# A nanobody against erythrocyte membrane protein 1

The target is erythrocyte membrane protein 1 from Chondromyces apiculatus.

Target sequence: MTTLVGASASRPAPMPPTHPTSTATLRSCIPFLLLLSAACGNVEADAMGAGDFEPADPGAFEVGSGEDDFEPVQPGAPLAIIGGRQGGYHIWISVRCGSCGPEMVLTYGVEDLDTGEALTPQGGIQSFEVLDEVNGWRLAAGLTAFLNTTDAHAHVGHRVRLWATGFMDDGSPLEAEVEAVISGVDYVDP

Starting nanobody, numbered sequentially along the chain: QVQLVESGGGLVQAGGSLRLSCVVSGSNFSDEAIGWYRQAPGKQRELVAAIDNTGSTFYVDSVKGRFTISKDNAKKTVYLQMNSLKPEDTADYFCNLPGGPRYADRVWGQGTQVTVSS

Predicted complex (target, then binder):
């Protein structure tokens, strides 16, 4: 016998600070007394120790598109469905975060907001990822959100939600979503 | 309808062990990824461990090396073996399936309480 926990309010992803990562001490030029120091130009390599990950945005968890890199999706931006020559349709999903990883359980999907239909399985597609470090982000690029529709053209012009959920290393939940508009179906050769 | 029933919690001394069980019904169990979660009083429910349909596993840092998640497809059961328990592991423990775009929209069972005394 299971118990349905009553509808609990959505738990938002943690919102850690978005302050820039710490930087090594920067030396500025200070022309004081004309002659005391024109010390300029040596940014001391108080830089991070070798191999340390320095997040560009420690609090961020973001979903977007892109096959090879994270491509931000602005609200209402056009987004193509990718059609394979052998059939099948997908949308590229990319996920990045500042403070998560290096391993992450990701779940992601696509929902048609105009019809209410999930274009991916209802529970989403789950992926256990080892995240890449790219320019201060932990990144999973080019996740293939396979659509379970056989009529991808019926969704052209519709608003869709791209969504992802994941967890911080301490198990705190993360969720992100963006809205786009399906611009068309781009068929690609093998 | 998916139903999840957790069991195996109890009171244990620090350094002890417990094995939690999660019996799942109303789904295609062998195709489902399943996670264990915990919630201490006044805190957000958080992931502890997960296992997917291929047997790949994930653990949060605080439990790596101490906890083991496993599936038994024939019994439609997911286990969490918890060793070297610490007072900080005290919480209600829940299992769950992946679910939609919002964590809070998932269907949760009653959970099972684990109390670790020092």
């Amino acid at each position: 016998m299971t118990t349905l926990v009553g509808a609990s309010a959505s738990r938002p992803a943690p919102m850690p600070p978005t302050h820039p990562t710490s930087t090594a001490t920067l030396r500025s030029c200070i022309p004081f007394l004309l002659l005391l120091s024109a010390a300029c130009g040596n940014v001391e390599a108080d830089a991070m120790g070798a191999g340390d990950f320095e997040p560009a945005d420690p609090g961020a968890f973001e979903v977007g598109s892109g096959e090879d890199d994270f491509e931000p999706v602005q609200p209402g931006a056009p987004l193509a469905i990718i059609g394979g020559r052998q059939g099948g349709y997908h949308i590229w999903i990319s996920v990045r975060c500042g403070s998560c990883g290096p391993e992450m359980v990701l779940t992601y999907g696509v929902e048609d907001l105009d019809t209410g239909e999930a274009l991916t399985p209802q529970g989403g597609i789950q992926s256990f990822e080892v995240l890449d470090e790219v320019n201060g982000w932990r990144l999973a690029a080019g996740l293939t959100a396979f659509l379970n529709t056989t009529d991808a053209h019926a969704h052209v012009g519709h608003r869709v939600r791209l969504w992802a959920t994941g967890f911080m290393d301490d198990g705190s939940p993360l969720e992100a979503e963006v809205e786009a508009v399906i611009s068309g179906v781009d068929y690609v050769d093998p | 309808q998916v139903q999840l029933v957790e069991s195996g919690g109890g009171l244990v001394q620090a350094g002890g062990s417990l094995r939690l069980s999660c019996v799942v019904s109303g789904s295609n169990f062998s195709d489902e990824a399943i996670g264990w979660y915990r919630q201490a009083p006044g805190k957000q429910r958080e992931l502890v461990a997960a296992i997917d349909n291929t047997g790949s596993t994930f653990y949060v840092d605080s439990v790596k090396g101490r906890f083991t998640i496993s599936k038994d497809n024939a019994k439609k059961t997911v286990y969490l073996q918890m060793n070297s328990l610490k007072p900080e592991d005290t919480a209600d423990y829940f299992c769950n399936l992946p679910g939609g775009p919002r964590y809070a929209d998932r269907v949760w069972g009653q959970g099972t309480q684990v109390t670790v005394s020092s």

All structures and binding outcomes here are predictions from modeled interfaces, not measurements.

## CDR3 and its neighboring loops

Trial 1 changes the binder's alanine 33 to glycine, threonine 54 to serine and tyrosine 103 to leucine. Ala33 rests on target Gln126, Thr54 has no stable contact, and Tyr103 lies against target Phe167 and Pro173 while hydrogen-bonding through its backbone to Glu175.

The variant ranks higher and becomes the parent sequence. Leu103 keeps both nonpolar contacts but loses the hydrogen bond, and Gly33 and Ser54 make no lasting contact. Binder Ala50 now reaches target Phe128, and binder Arg102 forms a salt bridge with target Glu175. Smaller side chains may allow a closer fit, though no single edit can be credited.

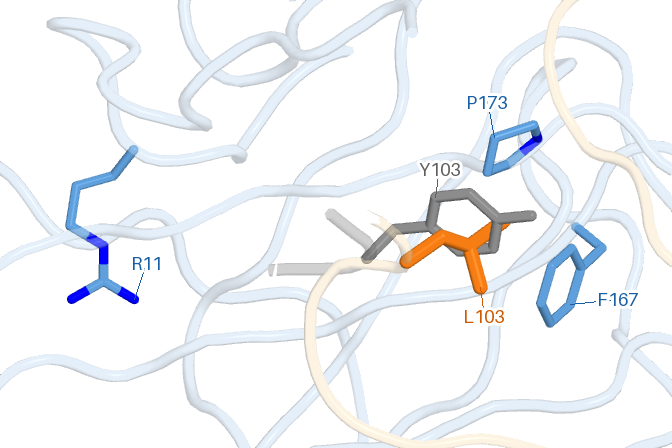
Tyrosine 103 to leucine near target Arg11, Phe167 and Pro173, with the old side chain gray, the new one orange and target residues blue. These views use one predicted model apiece and draw its polar contacts as dashes; a bond that most other predictions lack is treated as absent in the text.

Trial 2 changes proline 98 to histidine and arginine 102 to lysine. Pro98 touches target Gln126 and Phe128, and Arg102 pairs with target Glu175.

The calculation strongly disfavors the variant. His98 retains only Gln126, and Lys102 touches Glu175 without a salt bridge. Either loss could matter, and keeping the positive charge does not preserve the pairing here.

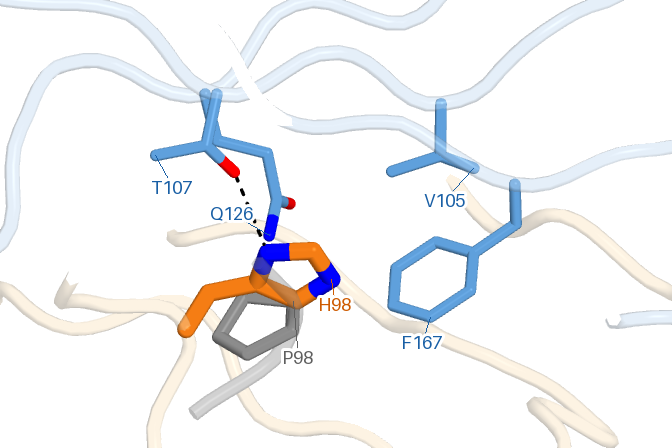
Proline 98 to histidine, with the old binder overlaid on the new pose, near target Val105, Thr107, Gln126 and Phe167.

Trial 3 changes proline 98 to threonine, glycine 99 to alanine and glycine 100 to arginine. Beside Pro98's contacts with target Gln126 and Phe128, the backbone of Gly99 hydrogen-bonds to Gln126, and that of Gly100 to target Thr107 and Thr165.

This is a much poorer predicted binder, with no reliable placement on the target. Glycine permits tight turns and close backbone approach, which this loop may need.

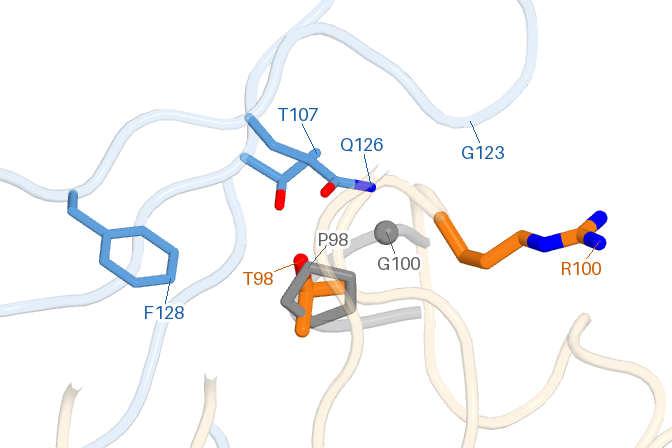
Proline 98 to threonine and glycine 100 to arginine, overlaid on the earlier pose, near target Thr107, Gly123, Gln126 and Phe128.

Trial 4 changes asparagine 53 to threonine and proline 98 to alanine. Asn53 makes no stable contact, while Pro98 sits against target Gln126 and Phe128.

The calculation favors the pair, and this variant becomes the parent sequence. Ala98 touches only Phe128, and Thr53 stays off the target. Removing the proline ring may relax the loop, but the contacts do not explain the gain or assign it to either edit.

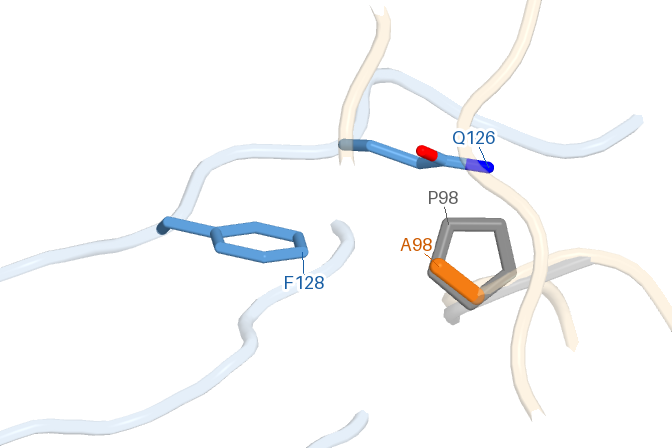
Proline 98 to alanine, with the old binder overlaid on the new pose, beside target Gln126 and Phe128.

Trial 5 changes glycine 33 to valine, serine 54 to threonine and alanine 98 to proline. In the current parent sequence, Gly33 makes a backbone hydrogen bond to target Gln126, Ser54 is free, and Ala98 touches target Phe128.

The variant ranks far lower, and its pose shifts. Val33 presses on Gln126 and Phe128, Pro98 meets target Gly123 and Gln126, and Thr54 grazes target Ala7. Binder Gly100 loses both hydrogen bonds, despite contacts gained elsewhere in CDR3. Added bulk around Gln126 plausibly displaces the loop.

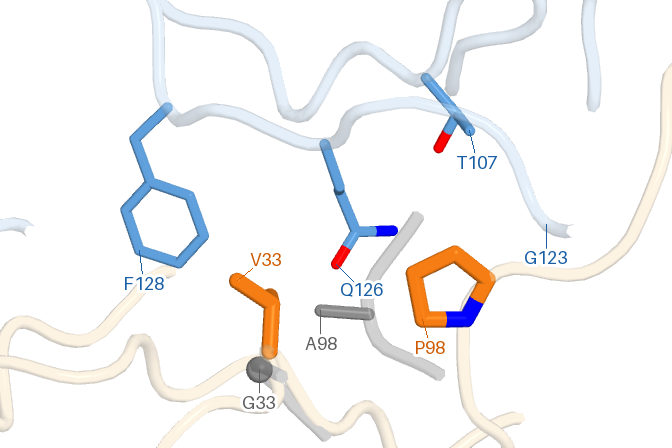
Alanine 98 to proline and glycine 33 to valine, with the old binder overlaid on the new pose, near target Thr107, Gly123, Gln126 and Phe128.

Trial 6 changes glycine 99 to tyrosine and glycine 100 to leucine. Gly99 only brushes target Thr107 and Gln126, while Gly100 hydrogen-bonds to Thr107 and Thr165.

The result is a far poorer predicted binder, and its pose is uncertain. Large side chains probably cannot fit where the backbone runs so near the target's strands.

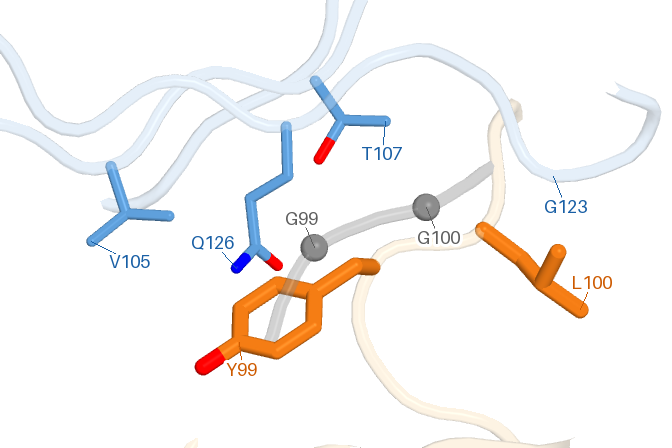
Glycine 100 to leucine and glycine 99 to tyrosine, near target Val105, Thr107, Gly123 and Gln126.

## The surface around target Phe128

Trial 7 changes alanine 50 to valine, phenylalanine 58 to leucine and proline 101 to leucine. Ala50 touches target Phe128, Phe58 covers target Glu103, Val105 and Phe128, and Pro101 rests on target Gly123.

The variant is heavily disfavored by the calculation. In a shifted pose, Val50 still meets Phe128, Leu58 trades Glu103 for target Met104, and Leu101 has no stable partner. Binder Ala98 leaves Phe128, and binder Gly100 exchanges its threonine bonds for a backbone bond to Gly123. Keeping these positions nonpolar seems insufficient when their shapes change.

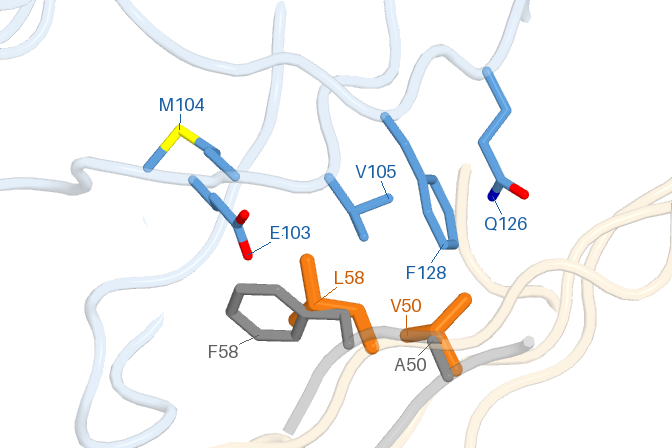
Phenylalanine 58 to leucine and alanine 50 to valine, near target Glu103, Met104, Val105, Gln126 and Phe128.

Trial 8 changes alanine 98 to isoleucine and proline 101 to glycine. The old residues touch target Phe128 and Gly123, respectively.

This variant ranks lower. Ile98 contacts Phe128 and target Gln126 and makes a backbone hydrogen bond to target Thr107, while Gly101 skims target Thr165. Binder Gly100 again swaps both threonine bonds for one to Gly123, suggesting that the extra contacts at 98 do not repay a rearranged loop.

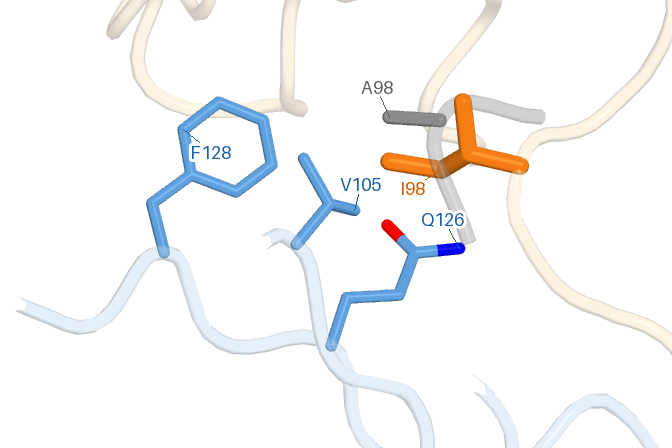
Alanine 98 to isoleucine, beside target Val105, Gln126 and Phe128.

Trial 9 changes isoleucine 51 to valine, aspartate 52 to serine and serine 56 to glycine. Asp52 lies against target Phe128, which the other two scarcely reach.

The variant ranks about level with the parent sequence, which is retained. All three smaller residues keep the same contacts, so aspartate's charge appears dispensable beside this aromatic ring.

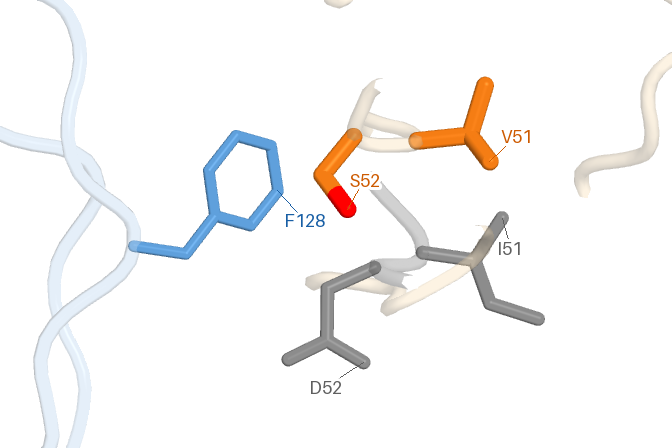
Aspartate 52 to serine and isoleucine 51 to valine, beside target Phe128.

## CDR2 and CDR3 along the target's strands

Trial 10 changes phenylalanine 58 to leucine, glycine 99 to asparagine and leucine 103 to isoleucine. On the target, Phe58 covers Glu103, Val105 and Phe128, Gly99 brushes Thr107 and Gln126, and Leu103 meets Phe167 and Pro173.

The calculation ranks it far lower and finds no dependable pose. Losing a flat aromatic ring, crowding the turn or moving leucine's branch point could each contribute.

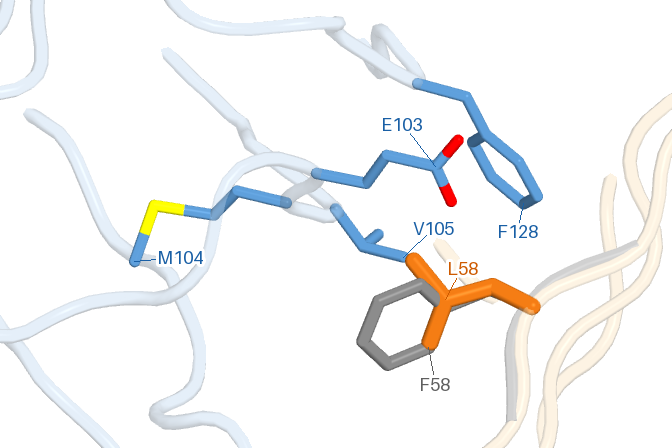
Phenylalanine 58 to leucine, overlaid on the earlier pose, near target Glu103, Met104, Val105 and Phe128.

Trial 11 changes isoleucine 51 to valine and glycine 100 to arginine. Ile51 grazes target Phe128, and Gly100 bonds to target Thr107 and Thr165.

A much poorer predicted binder results, with its placement unresolved. Since Val51 is tolerated in trial 9, Arg100 is the likelier cause, perhaps because its side chain keeps the backbone from the threonines.

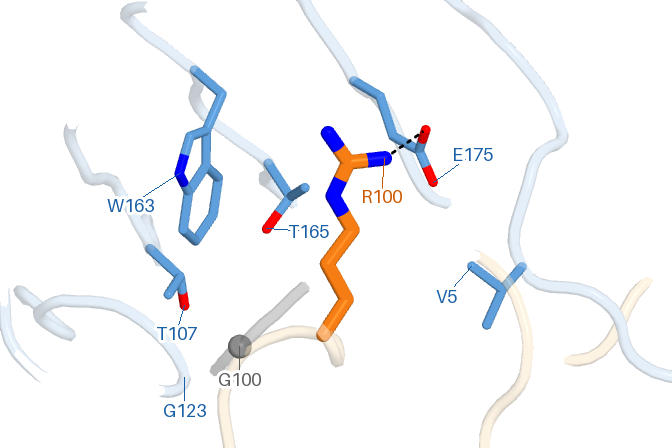
Glycine 100 to arginine, near target Val5, Thr107, Gly123, Trp163, Thr165 and Glu175.

Trial 12 changes phenylalanine 58 to leucine, glycine 100 to proline and aspartate 105 to glycine. Phe58 spans target Glu103, Val105 and Phe128, Gly100 bonds to the two target threonines, and binder Asp105 has no stable contact.

The set is strongly disfavored, and no trustworthy pose emerges. Proline restricts the backbone and lacks an amide hydrogen, so it may disrupt the turn, although Leu58 also appears only in variants that rank far lower.

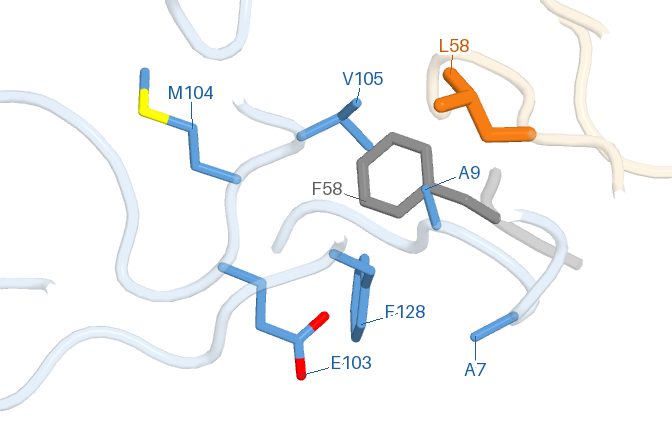
Phenylalanine 58 to leucine, near target Ala7, Ala9, Glu103, Met104, Val105 and Phe128.

Trial 13 changes isoleucine 51 to valine, alanine 98 to histidine and arginine 102 to tyrosine. Ile51 brushes target Phe128, Ala98 rests on it, and Arg102 forms the salt bridge with target Glu175.

The variant falls far down the ranking. The pose moves, leaving Val51 grazing target Gln126, His98 against Gln126 and target Phe167, and Tyr102 against target Arg11 and Glu175. Binder Gly100 loses its bond to target Thr107. As in trial 2, bulk at 98 and the missing salt bridge are both plausible causes.

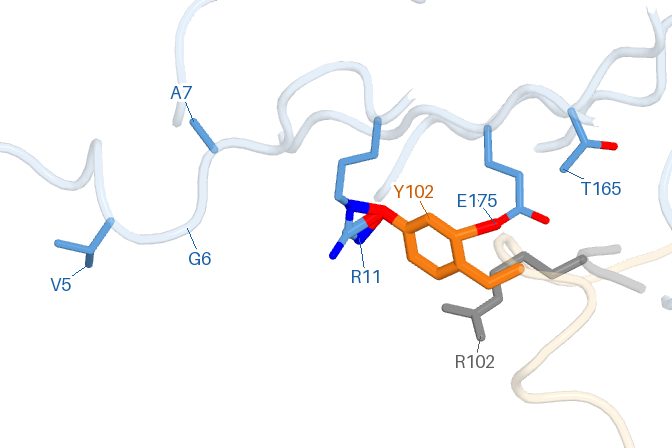
Arginine 102 to tyrosine, near target Val5, Gly6, Ala7, Arg11, Thr165 and Glu175.

Trial 14 changes alanine 50 to tyrosine and aspartate 52 to valine. Both old residues lie against target Phe128.

This is a considerably poorer predicted binder. Both new residues contact target Gln126 instead, with Tyr50 adding a hydrogen bond. Binder Ala98 loses Phe128, Phe58 loses target Glu103, and Gly100 loses its bond to target Thr107. The added bulk probably spoils the fit around Phe128.

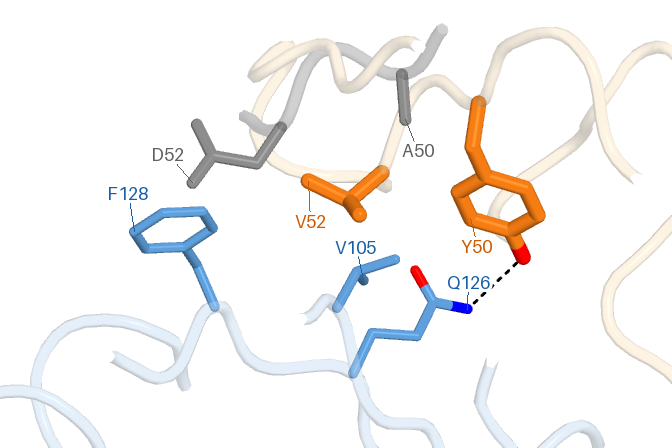
Alanine 50 to tyrosine and aspartate 52 to valine, near target Val105, Gln126 and Phe128.

Trial 15 changes aspartate 52 to tyrosine and glycine 99 to glutamine. Asp52 touches target Phe128, and Gly99 skims target Thr107 and Gln126.

The calculation disfavors the variant. In an altered pose, Tyr52 finds no stable partner and Gln99 meets target Val105 and Gln126. Binder Ala50 leaves Phe128, and Phe58 leaves target Glu103 and Val105. Binder Arg102 gains a salt bridge with target Glu177, as in trials 5 and 14, but this apparently cannot offset the lost packing.

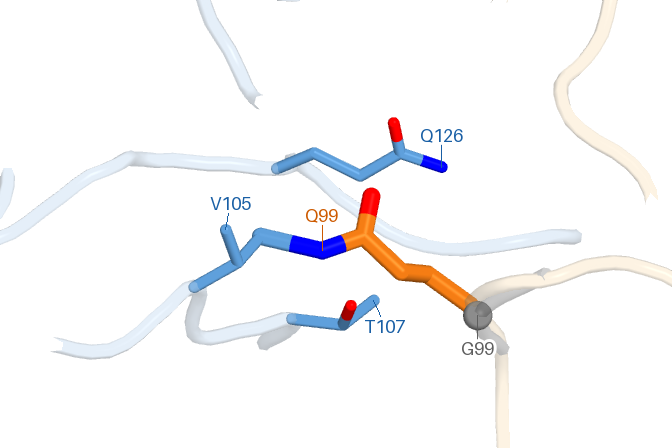
Glycine 99 to glutamine, with the old binder overlaid on the new pose, near target Val105, Thr107 and Gln126.

## The whole interface

The best design comes from trial 4 and carries Gly33, Thr53, Ser54, Ala98 and Leu103. It is a far better predicted binder than the start, and its interface is modeled with confidence.

Final sequence: QVQLVESGGGLVQAGGSLRLSCVVSGSNFSDEGIGWYRQAPGKQRELVAAIDTSGSTFYVDSVKGRFTISKDNAKKTVYLQMNSLKPEDTADYFCNLAGGPRLADRVWGQGTQVTVSS

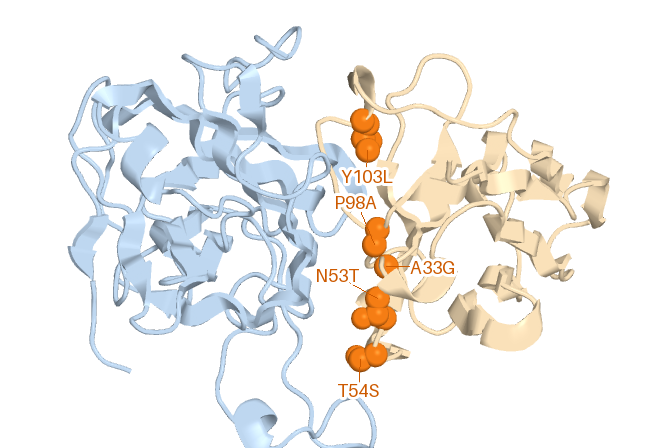
The final complex, with the target pale blue, the binder pale orange and side chains that differ from the start as orange spheres.

The predictions favor small binder residues around target Gln126 and Phe128: glycine at 33, alanine at 50 and 98, and aspartate or serine at 52. Beside them, they favor aromatic Phe58 across target Glu103, Val105 and Phe128.

In CDR3 they favor glycines at 99 and 100, the latter bonding to target Thr107 and Thr165, followed by Pro101 on target Gly123, Arg102 paired with target Glu175, and nonpolar Leu103 on target Phe167 and Pro173. Binder framework residues Tyr37, Gln44, Glu46, Leu47, Val60 and Asp61 also contact the target between Phe167 and Pro173, but no trial tests them.

Because every trial combines edits, these preferences are inferences. The predictions argue most consistently against replacing the CDR3 glycines, adding bulk around target Phe128, and gaining new contacts at the cost of binder Gly100's hydrogen bonds to the two threonines.